A tyrosine on one of the strands of phosphoribosylpyrophosphate synthetase marks the site considered here, offering both an aromatic face and a hydroxyl group. Around it lie further strands, loops and short stretches of helix, against which a 72-residue minibinder lays two helices. All structures and binding effects below come from computation, and only experiment could confirm them.

Target sequence: MNNNSKHEINKIEYYKNKGYTASYHLINNKLIDVDTKKEYTVKDVTIDEEYRYEGYSNPADLSILYILTMHDGTKGTILAAYGPSANIELTSFLNKCSSKKNT

Starting binder: SDEEIRAMTERKKRELQQQMNALEARFRALFNSGQGTAAQLKAILDQQRSVLLQFQYDYDQDLERLRREQQQ

In silico complex, binder last:
Amino acid sequence: MNNNSKHEINKIEYYKNKGYTASYHLINNKLIDVDTKKEYTVKDVTIDEEYRYEGYSNPADLSILYILTMHDGTKGTILAAYGPSANIELTSFLNKCSSKKNT
Amino acid sequence: SDEEIRAMTERKKRELQQQMNALEARFRALFNSGQGTAAQLKAILDQQRSVLLQFQYDYDQDLERLRREQQQ
């Protein structure tokens, strides 16, 4: 059976139904809304939740799903996957953002 | 046999990294060109997600296979 991870798919669809519909991507040290092309800096971003996929064995943190709210009220998600050097940049960017988990 | 698991894991991580880097380069080239539509850009992100999810499934399957082979 060709299969996607059901946990991550369920989380993405769950949050889409709650209004987290924007797709974000980090490029040139700014978080970009792919639909509107609007740019966000670290001060514009609040992390509402993180979901880690650790895989079946200990050595794999294979992805993190971030649930985000922008200061302008728009909401969306970003999936950080093991592999591209962009994940290092994304983690550095998000570490500087506000998080609801820090309260 | 732990060496086999480590070698398989490293091979699959390298393969994932190569595929994800290629997709990221396509995204950045299209974005920086100013010619990318939202649909085209989102399709590349959807490919990255699909590649990751297929990798997770394949890795879990290969890990289970190697564990069964160790059990005799």

Each design mutates the template, meaning the best binder so far, and is compared with it. Mutated positions always belong to the binder.

## Design 1: Glu24 and Leu52

With Glu24 to Arg and Leu52 to Phe, the binder is predicted to bind far more weakly. In the template, Glu24 on the first helix hydrogen-bonds to target His25, and Leu52 on the second rests against target Ser63, Leu79 and Ala81. The mutant cannot be placed reliably, so charge reversal and added bulk both remain possible causes.

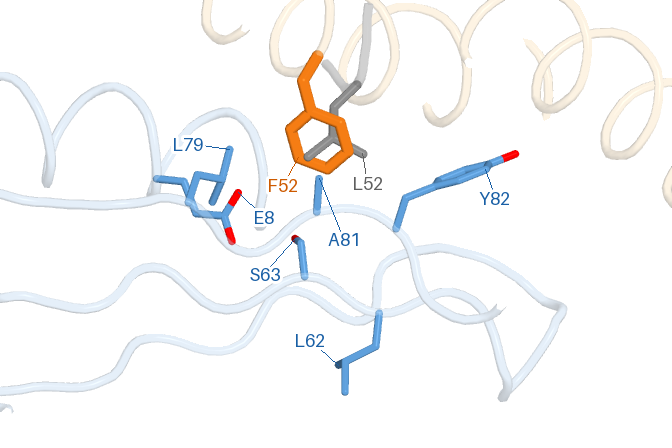
Leu52 to Phe near target Ser63, Leu79 and Ala81, with the old side chain gray, the new one orange and target residues blue. Throughout, dashed lines are the polar contacts of just the one model drawn; the text follows the consensus of the predictions, so the two can differ.

## Design 2: Ala38

Ala38 to Pro is predicted to be tolerated, without a gain that would change the template. Alanine only grazes target Val34 and Asp35, and proline does likewise while also brushing Lys37. Proline often disrupts helices, but this position near the start of the second helix probably accommodates its ring.

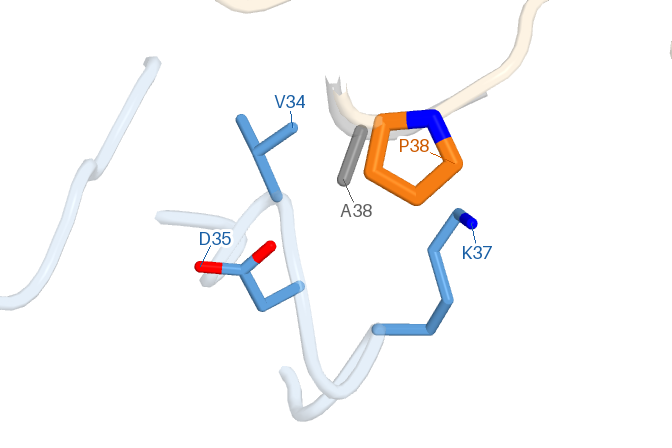
Ala38 to Pro beside target Val34, Asp35 and Lys37.

## Design 3: Gln17 and Glu24

Gln17 to Leu with Glu24 to Ser comes out behind in the prediction. Leucine cannot make the glutamine's hydrogen bond to the backbone of target Gly83, and the short serine hardly reaches target His25. The binder shifts, and its Arg28 loses a salt bridge to target Glu89. Either lost hydrogen bond could contribute.

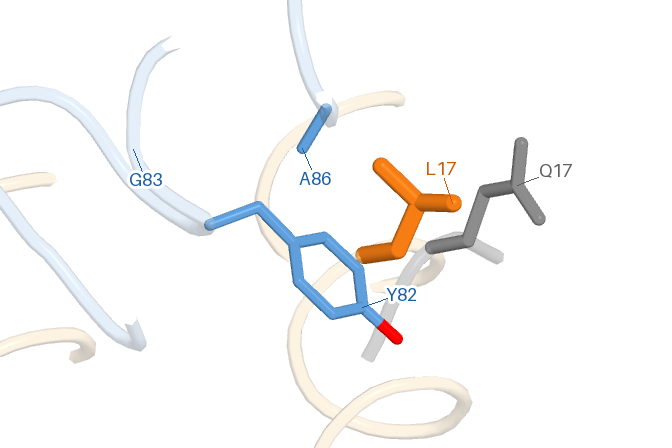
Gln17 to Leu near target Tyr82, Gly83 and Ala86.

## Design 4: Met20 and Arg49

Met20 to Leu and Arg49 to Met together leave predicted binding about the same, and the template stands. Leu20 gives up the contact with target Pro84. Met49 still lies against target Leu79 but removes a positive charge from beside target Lys16. The effects may cancel, or both may be small.

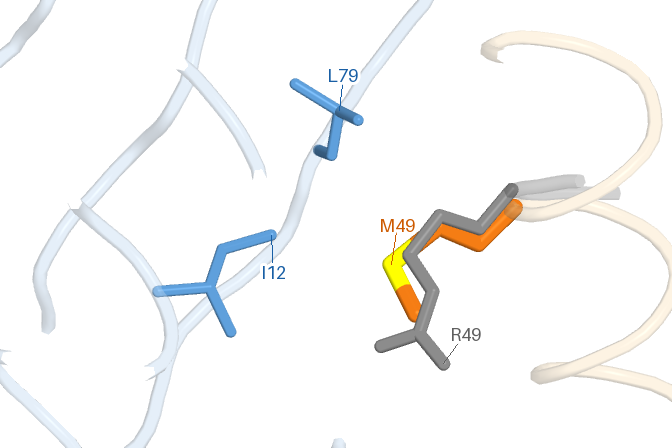
Arg49 to Met near target Ile12 and Leu79.

## Design 5: Arg28 and Lys42

The pairing of Arg28 to Glu and Lys42 to Tyr is predicted to be severely damaging. Both original residues form salt bridges, with target Glu89 and Asp35 respectively, and both bridges disappear. Glu28 still touches target Ile27, and Tyr42 leans on target Ser23 and Val34, but these contacts apparently cannot make up for the lost charge pairing.

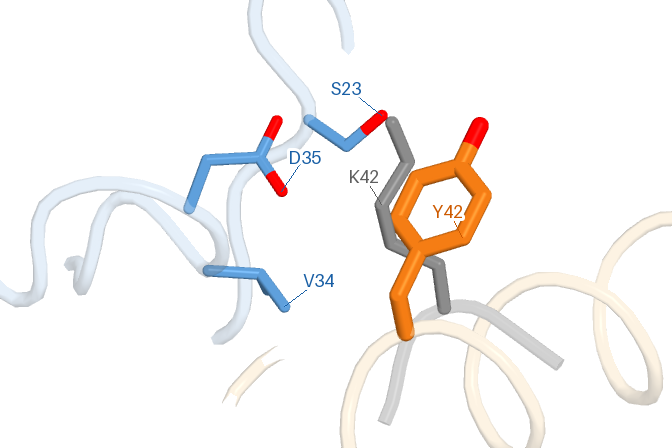
Lys42 to Tyr among target Ser23, Val34 and Asp35.

## Design 6: Asn32

Asn32 to Ser is predicted to be neutral and is not retained. Neither side chain, at the end of the first helix, holds a lasting contact with the target, which probably explains why one small polar residue serves as well as the other.

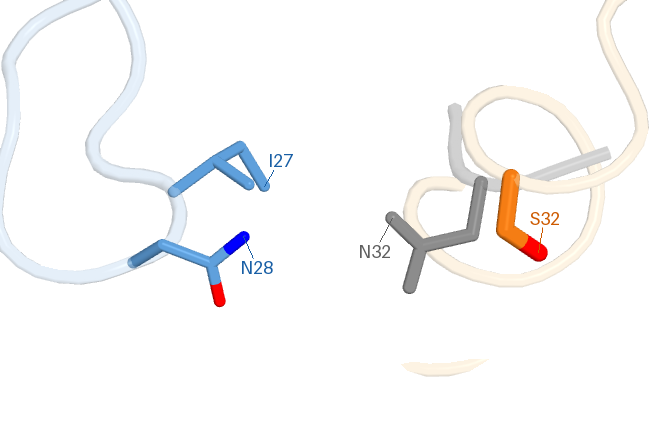
Asn32 to Ser with target Ile27 and Asn28.

## Design 7: Arg49

After Arg49 to Glu, the binder is predicted to bind more tightly and becomes the template. Arginine touched target Leu79 but sat close to the like-charged Lys16. Glutamate makes no stable contact, while binder Ile5 and Thr9 settle against target Tyr56. Relief of repulsion is a plausible but uncertain explanation, since Met49 also removed the charge and brought no gain when paired with Leu20.

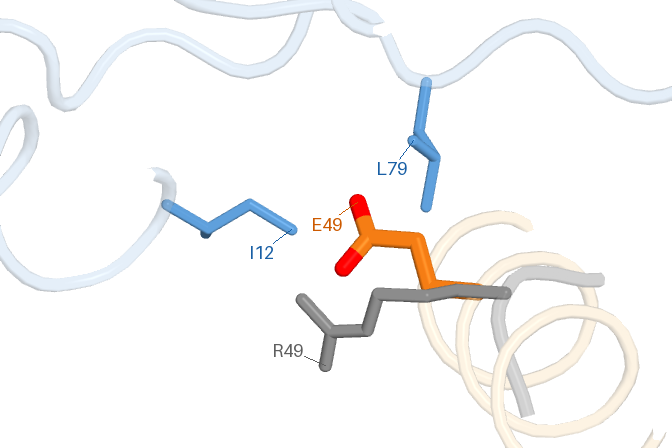
Arg49 to Glu near target Ile12 and Leu79.

## Design 8: Phe27 and Tyr59

Phe27 to Ser with Tyr59 to Trp falls far behind in the prediction. Phe27 covered target His25, Ile27 and Val34, whereas serine offers only a hydrogen bond to His25. Tyr59 fitted against target Tyr53, Gly55 and Leu62 and bonded to the Tyr56 backbone, and the larger tryptophan keeps none of this. The binder moves, probably because aromatic packing is disturbed at both ends of the site.

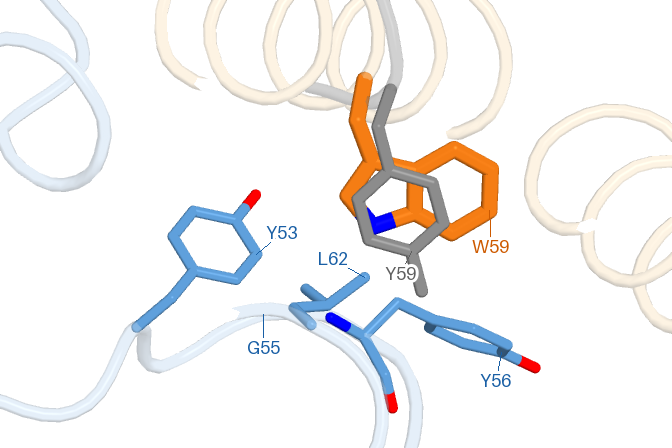
Tyr59 to Trp near target Tyr53, Gly55, Tyr56 and Leu62.

## Design 9: Phe31 and Leu52

The combination of Phe31 to Tyr and Leu52 to Ile is predicted to be advantageous, and both mutations enter the template. Tyr31 preserves the ring's contacts with target Ile27 and Ile32 and adds a hydrogen bond to Glu39. Ile52 trades target Ser63 for Ala80 while keeping Leu79 and Ala81, a more uniformly nonpolar setting. Either conservative change could account for the gain.

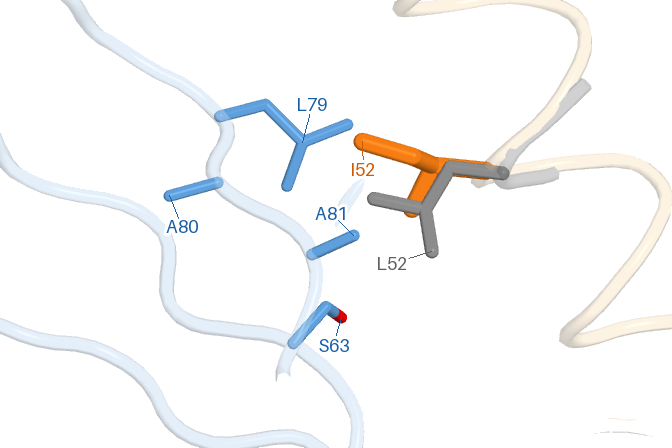
Leu52 to Ile against target Ser63, Leu79, Ala80 and Ala81.

## Design 10: Leu45 and Tyr59

Leu45 to Gln plus Tyr59 to Glu is predicted to weaken binding greatly. Leu45 lay on target His25 and Val34, but the binder is now displaced, and Gln45 meets target Glu8 and Ile9 instead. Glu59 loses the tyrosine's packing and its bond to the target Tyr56 backbone. Polar side chains seem poorly suited to at least one of these positions.

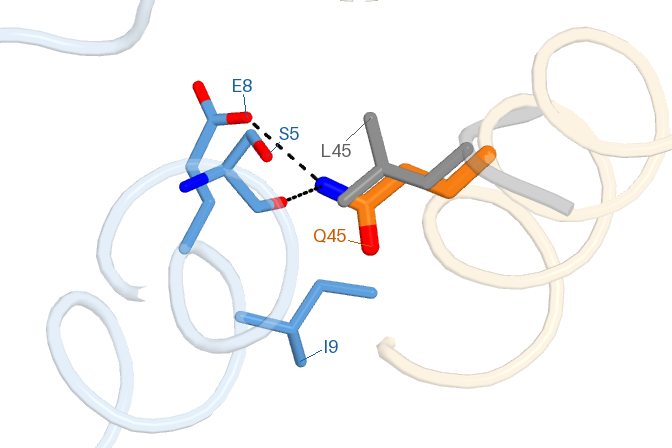
Leu45 to Gln near target Ser5, Glu8 and Ile9, with the old binder laid onto the new pose.

## Design 11: Gln17 and Tyr57

Gln17 to Ala with Tyr57 to Glu comes out ahead in the prediction, and both are carried forward. Gln17 had been resting on target Pro84, which alanine merely skims. Tyr57 had no firm partner, and glutamate only brushes target Ser5. Binder Arg67 gains a hydrogen bond to target Tyr56, while Tyr31 loses its bond to target Glu39. The mutated residues' own contacts do not explain the improvement.

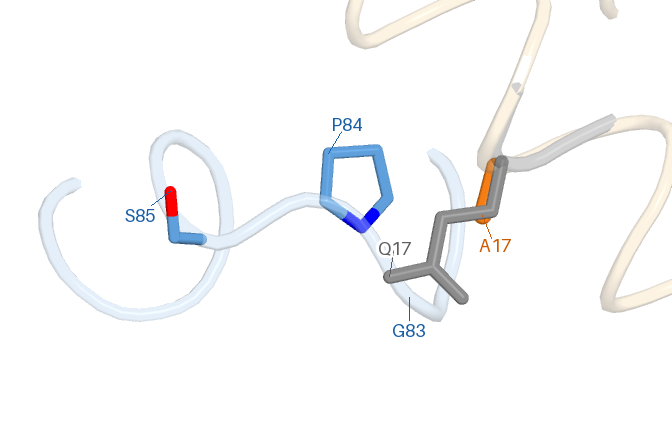
Gln17 to Ala beside target Gly83, Pro84 and Ser85.

## Design 12: Gln56

With Gln56 to His, the binder is predicted to bind more weakly. Glutamine nestles against target Ser5 and Tyr53, hydrogen-bonds to Glu8 and Ser63, and shares a backbone hydrogen bond with Tyr53. Histidine retains all of these, although binder Arg67 no longer lies against target Tyr56. The contacts explain little, but a rigid ring may fit this polar pocket less comfortably than a flexible amide.

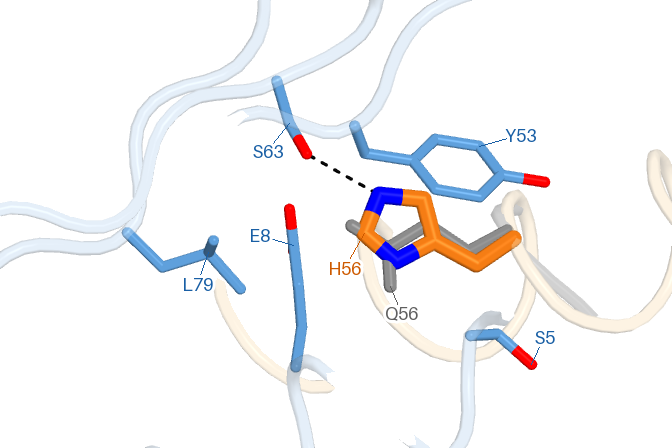
Gln56 to His among target Ser5, Glu8, Tyr53 and Ser63.

## Design 13: Leu16 and Gln56

Leu16 to Phe together with Gln56 to Asp is predicted to be damaging. Phe16 touches target Ala81 as leucine did. The shorter Asp56 hydrogen-bonds to target Tyr53 but no longer to Ser63 or Glu8, whose negative charge it shares. Binder Ile5 and Lys13 also lose their target contacts, so the cost may arise on either helix.

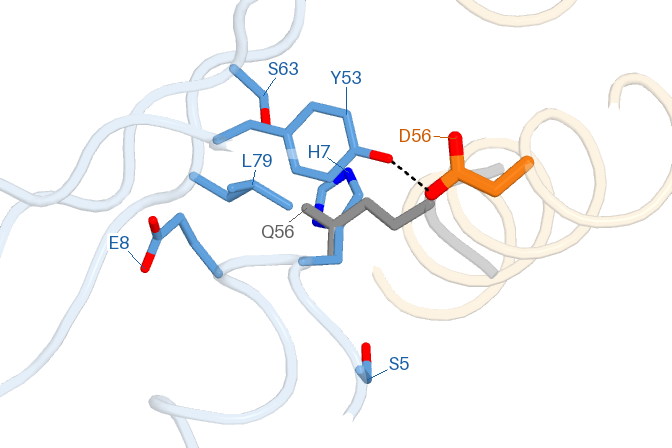
Gln56 to Asp near target Glu8, Tyr53 and Ser63.

## Design 14: Phe55

Phe55 to Glu alone is predicted to make binding much weaker. The ring rested on target Leu62, and glutamate finds no lasting partner. Nearby, binder Gln56 loses its backbone bond with target Tyr53, and binder Tyr59 comes away from the same residue. Phe55 therefore appears to brace this stretch of the interface as well as covering a hydrophobic side chain.

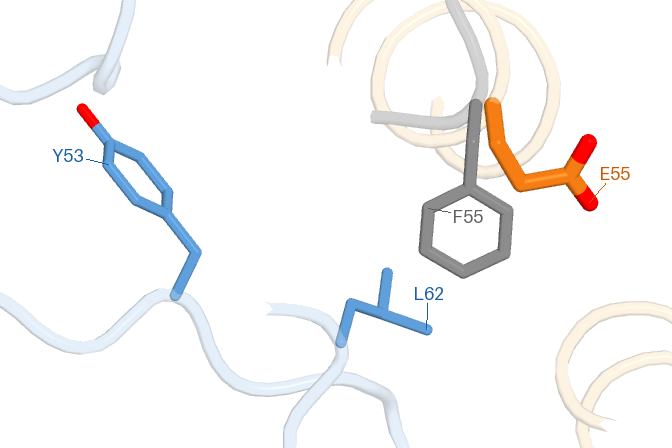
Phe55 to Glu beside target Tyr53 and Leu62.

## Design 15: Lys42 and Gln56

The prediction puts Lys42 to Tyr with Gln56 to Arg behind the template. Lys42 by now contacts the target only faintly, and tyrosine settles on target Ser23. Arg56 forms a salt bridge with target Glu8 and keeps the bonds with Tyr53 and Ser63, but leaves Ser5. These favorable-looking contacts do not account for the decline, and neither mutation is isolated.

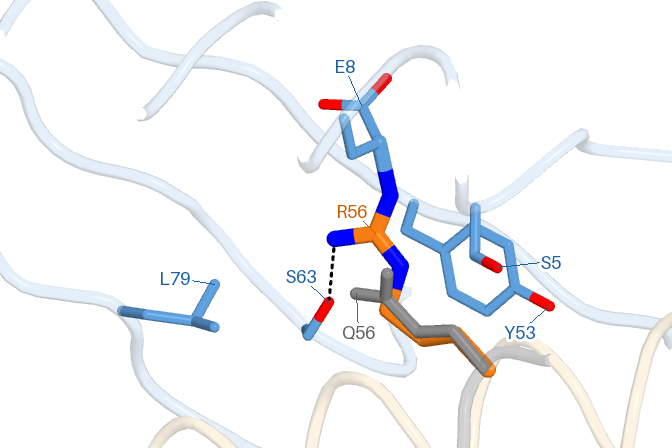
Gln56 to Arg among target Ser5, Glu8, Tyr53 and Ser63.

## Design 16: Leu16

On its own, Leu16 to Phe is predicted to be strongly damaging. Contact with target Ala81 persists, but binder Ile5, Leu53 and Tyr59 part from target Tyr56, Ile12 and Tyr53 respectively. The bulkier ring may disturb how the helices sit. Since the drop exceeds that of design 13, the earlier loss cannot simply be assigned to Asp56.

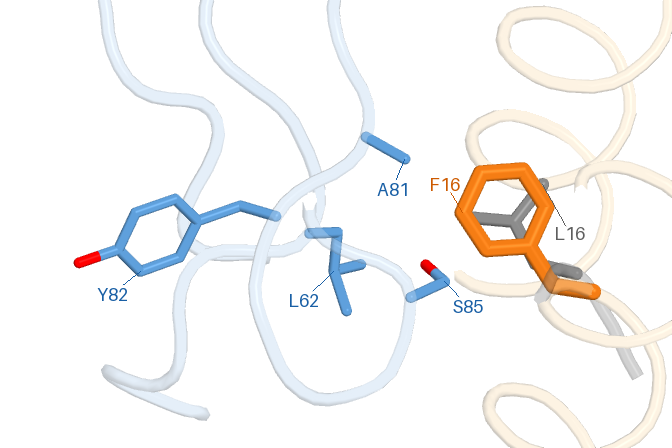
Leu16 to Phe near target Leu62, Ala81 and Tyr82.

## Design 17: Asp60 and Arg67

A binder carrying Asp60 to Tyr and Arg67 to Val is predicted to bind more weakly. Asp60 hydrogen-bonded to target Ser5 and Tyr53, whereas tyrosine reaches Asn4, Leu62 and the Glu54 backbone. Valine loses the arginine's packing and hydrogen bond with target Tyr56. Binder Gln56 also releases target Tyr53, suggesting that the new contacts are a poor exchange for the hold on these target tyrosines.

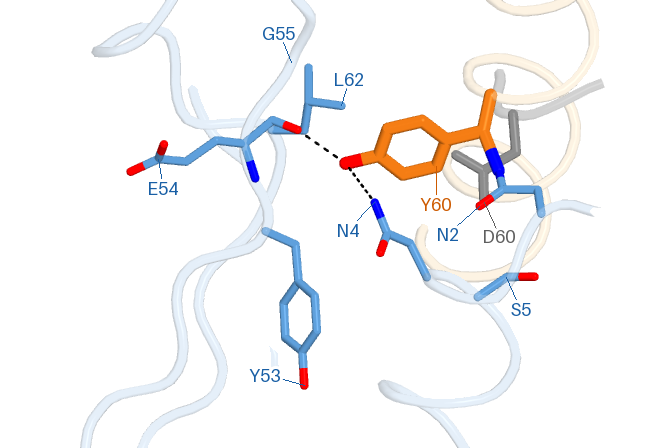
Asp60 to Tyr near target Asn4, Ser5, Tyr53, Glu54 and Leu62.

## Design 18: Glu49

Glu49 to Gln leaves the prediction essentially unchanged and is not adopted. Both side chains only skim target Ile12 and Leu79. The amide's equal performance suggests that a negative charge is unnecessary here.

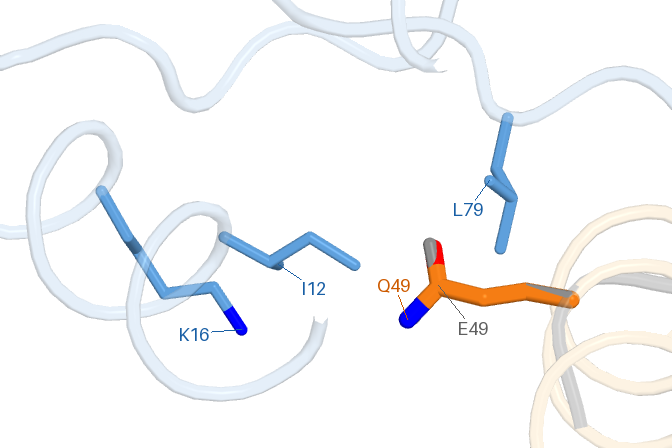
Glu49 to Gln near target Ile12, Lys16 and Leu79.

## What the target favors

The best binder is design 11, which combines Gln17 to Ala, Phe31 to Tyr, Arg49 to Glu, Leu52 to Ile and Tyr57 to Glu. It is predicted to bind far more tightly than the starting binder, with a confidently modelled interface.

Final binder: SDEEIRAMTERKKRELAQQMNALEARFRALYNSGQGTAAQLKAILDQQESVILQFQEDYDQDLERLRREQQQ

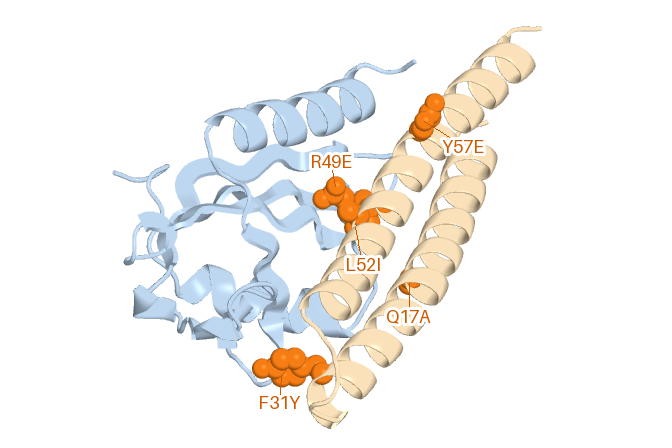
The final complex, with the target pale blue, the binder pale orange and side chains that differ from the start as orange spheres.

The predictions favor a nonpolar middle, with binder Leu16 and Ile52 on the target strand from Leu79 to Ala81, and binder Phe55 on target Leu62. At one end, target Tyr53 and Tyr56 are held by the ring of binder Tyr59 and by hydrogen bonds from Gln56, Asp60 and Arg67. At the other, binder Phe27, Tyr31 and Leu45 cover target His25, Ile27, Ile32 and Val34, while binder Glu24 and Arg28 pair with target His25 and Glu89. Much of this evidence comes from paired mutations. Position 49 does well with glutamate or glutamine, and positions 32 and 38 tolerate the changes tried.

The clearest things to avoid, according to the predictions, are phenylalanine at binder position 16, glutamate at 55, histidine at 56 and arginine at 49. Replacing Glu24, Arg28 or Tyr59 also appears risky, though none was changed alone.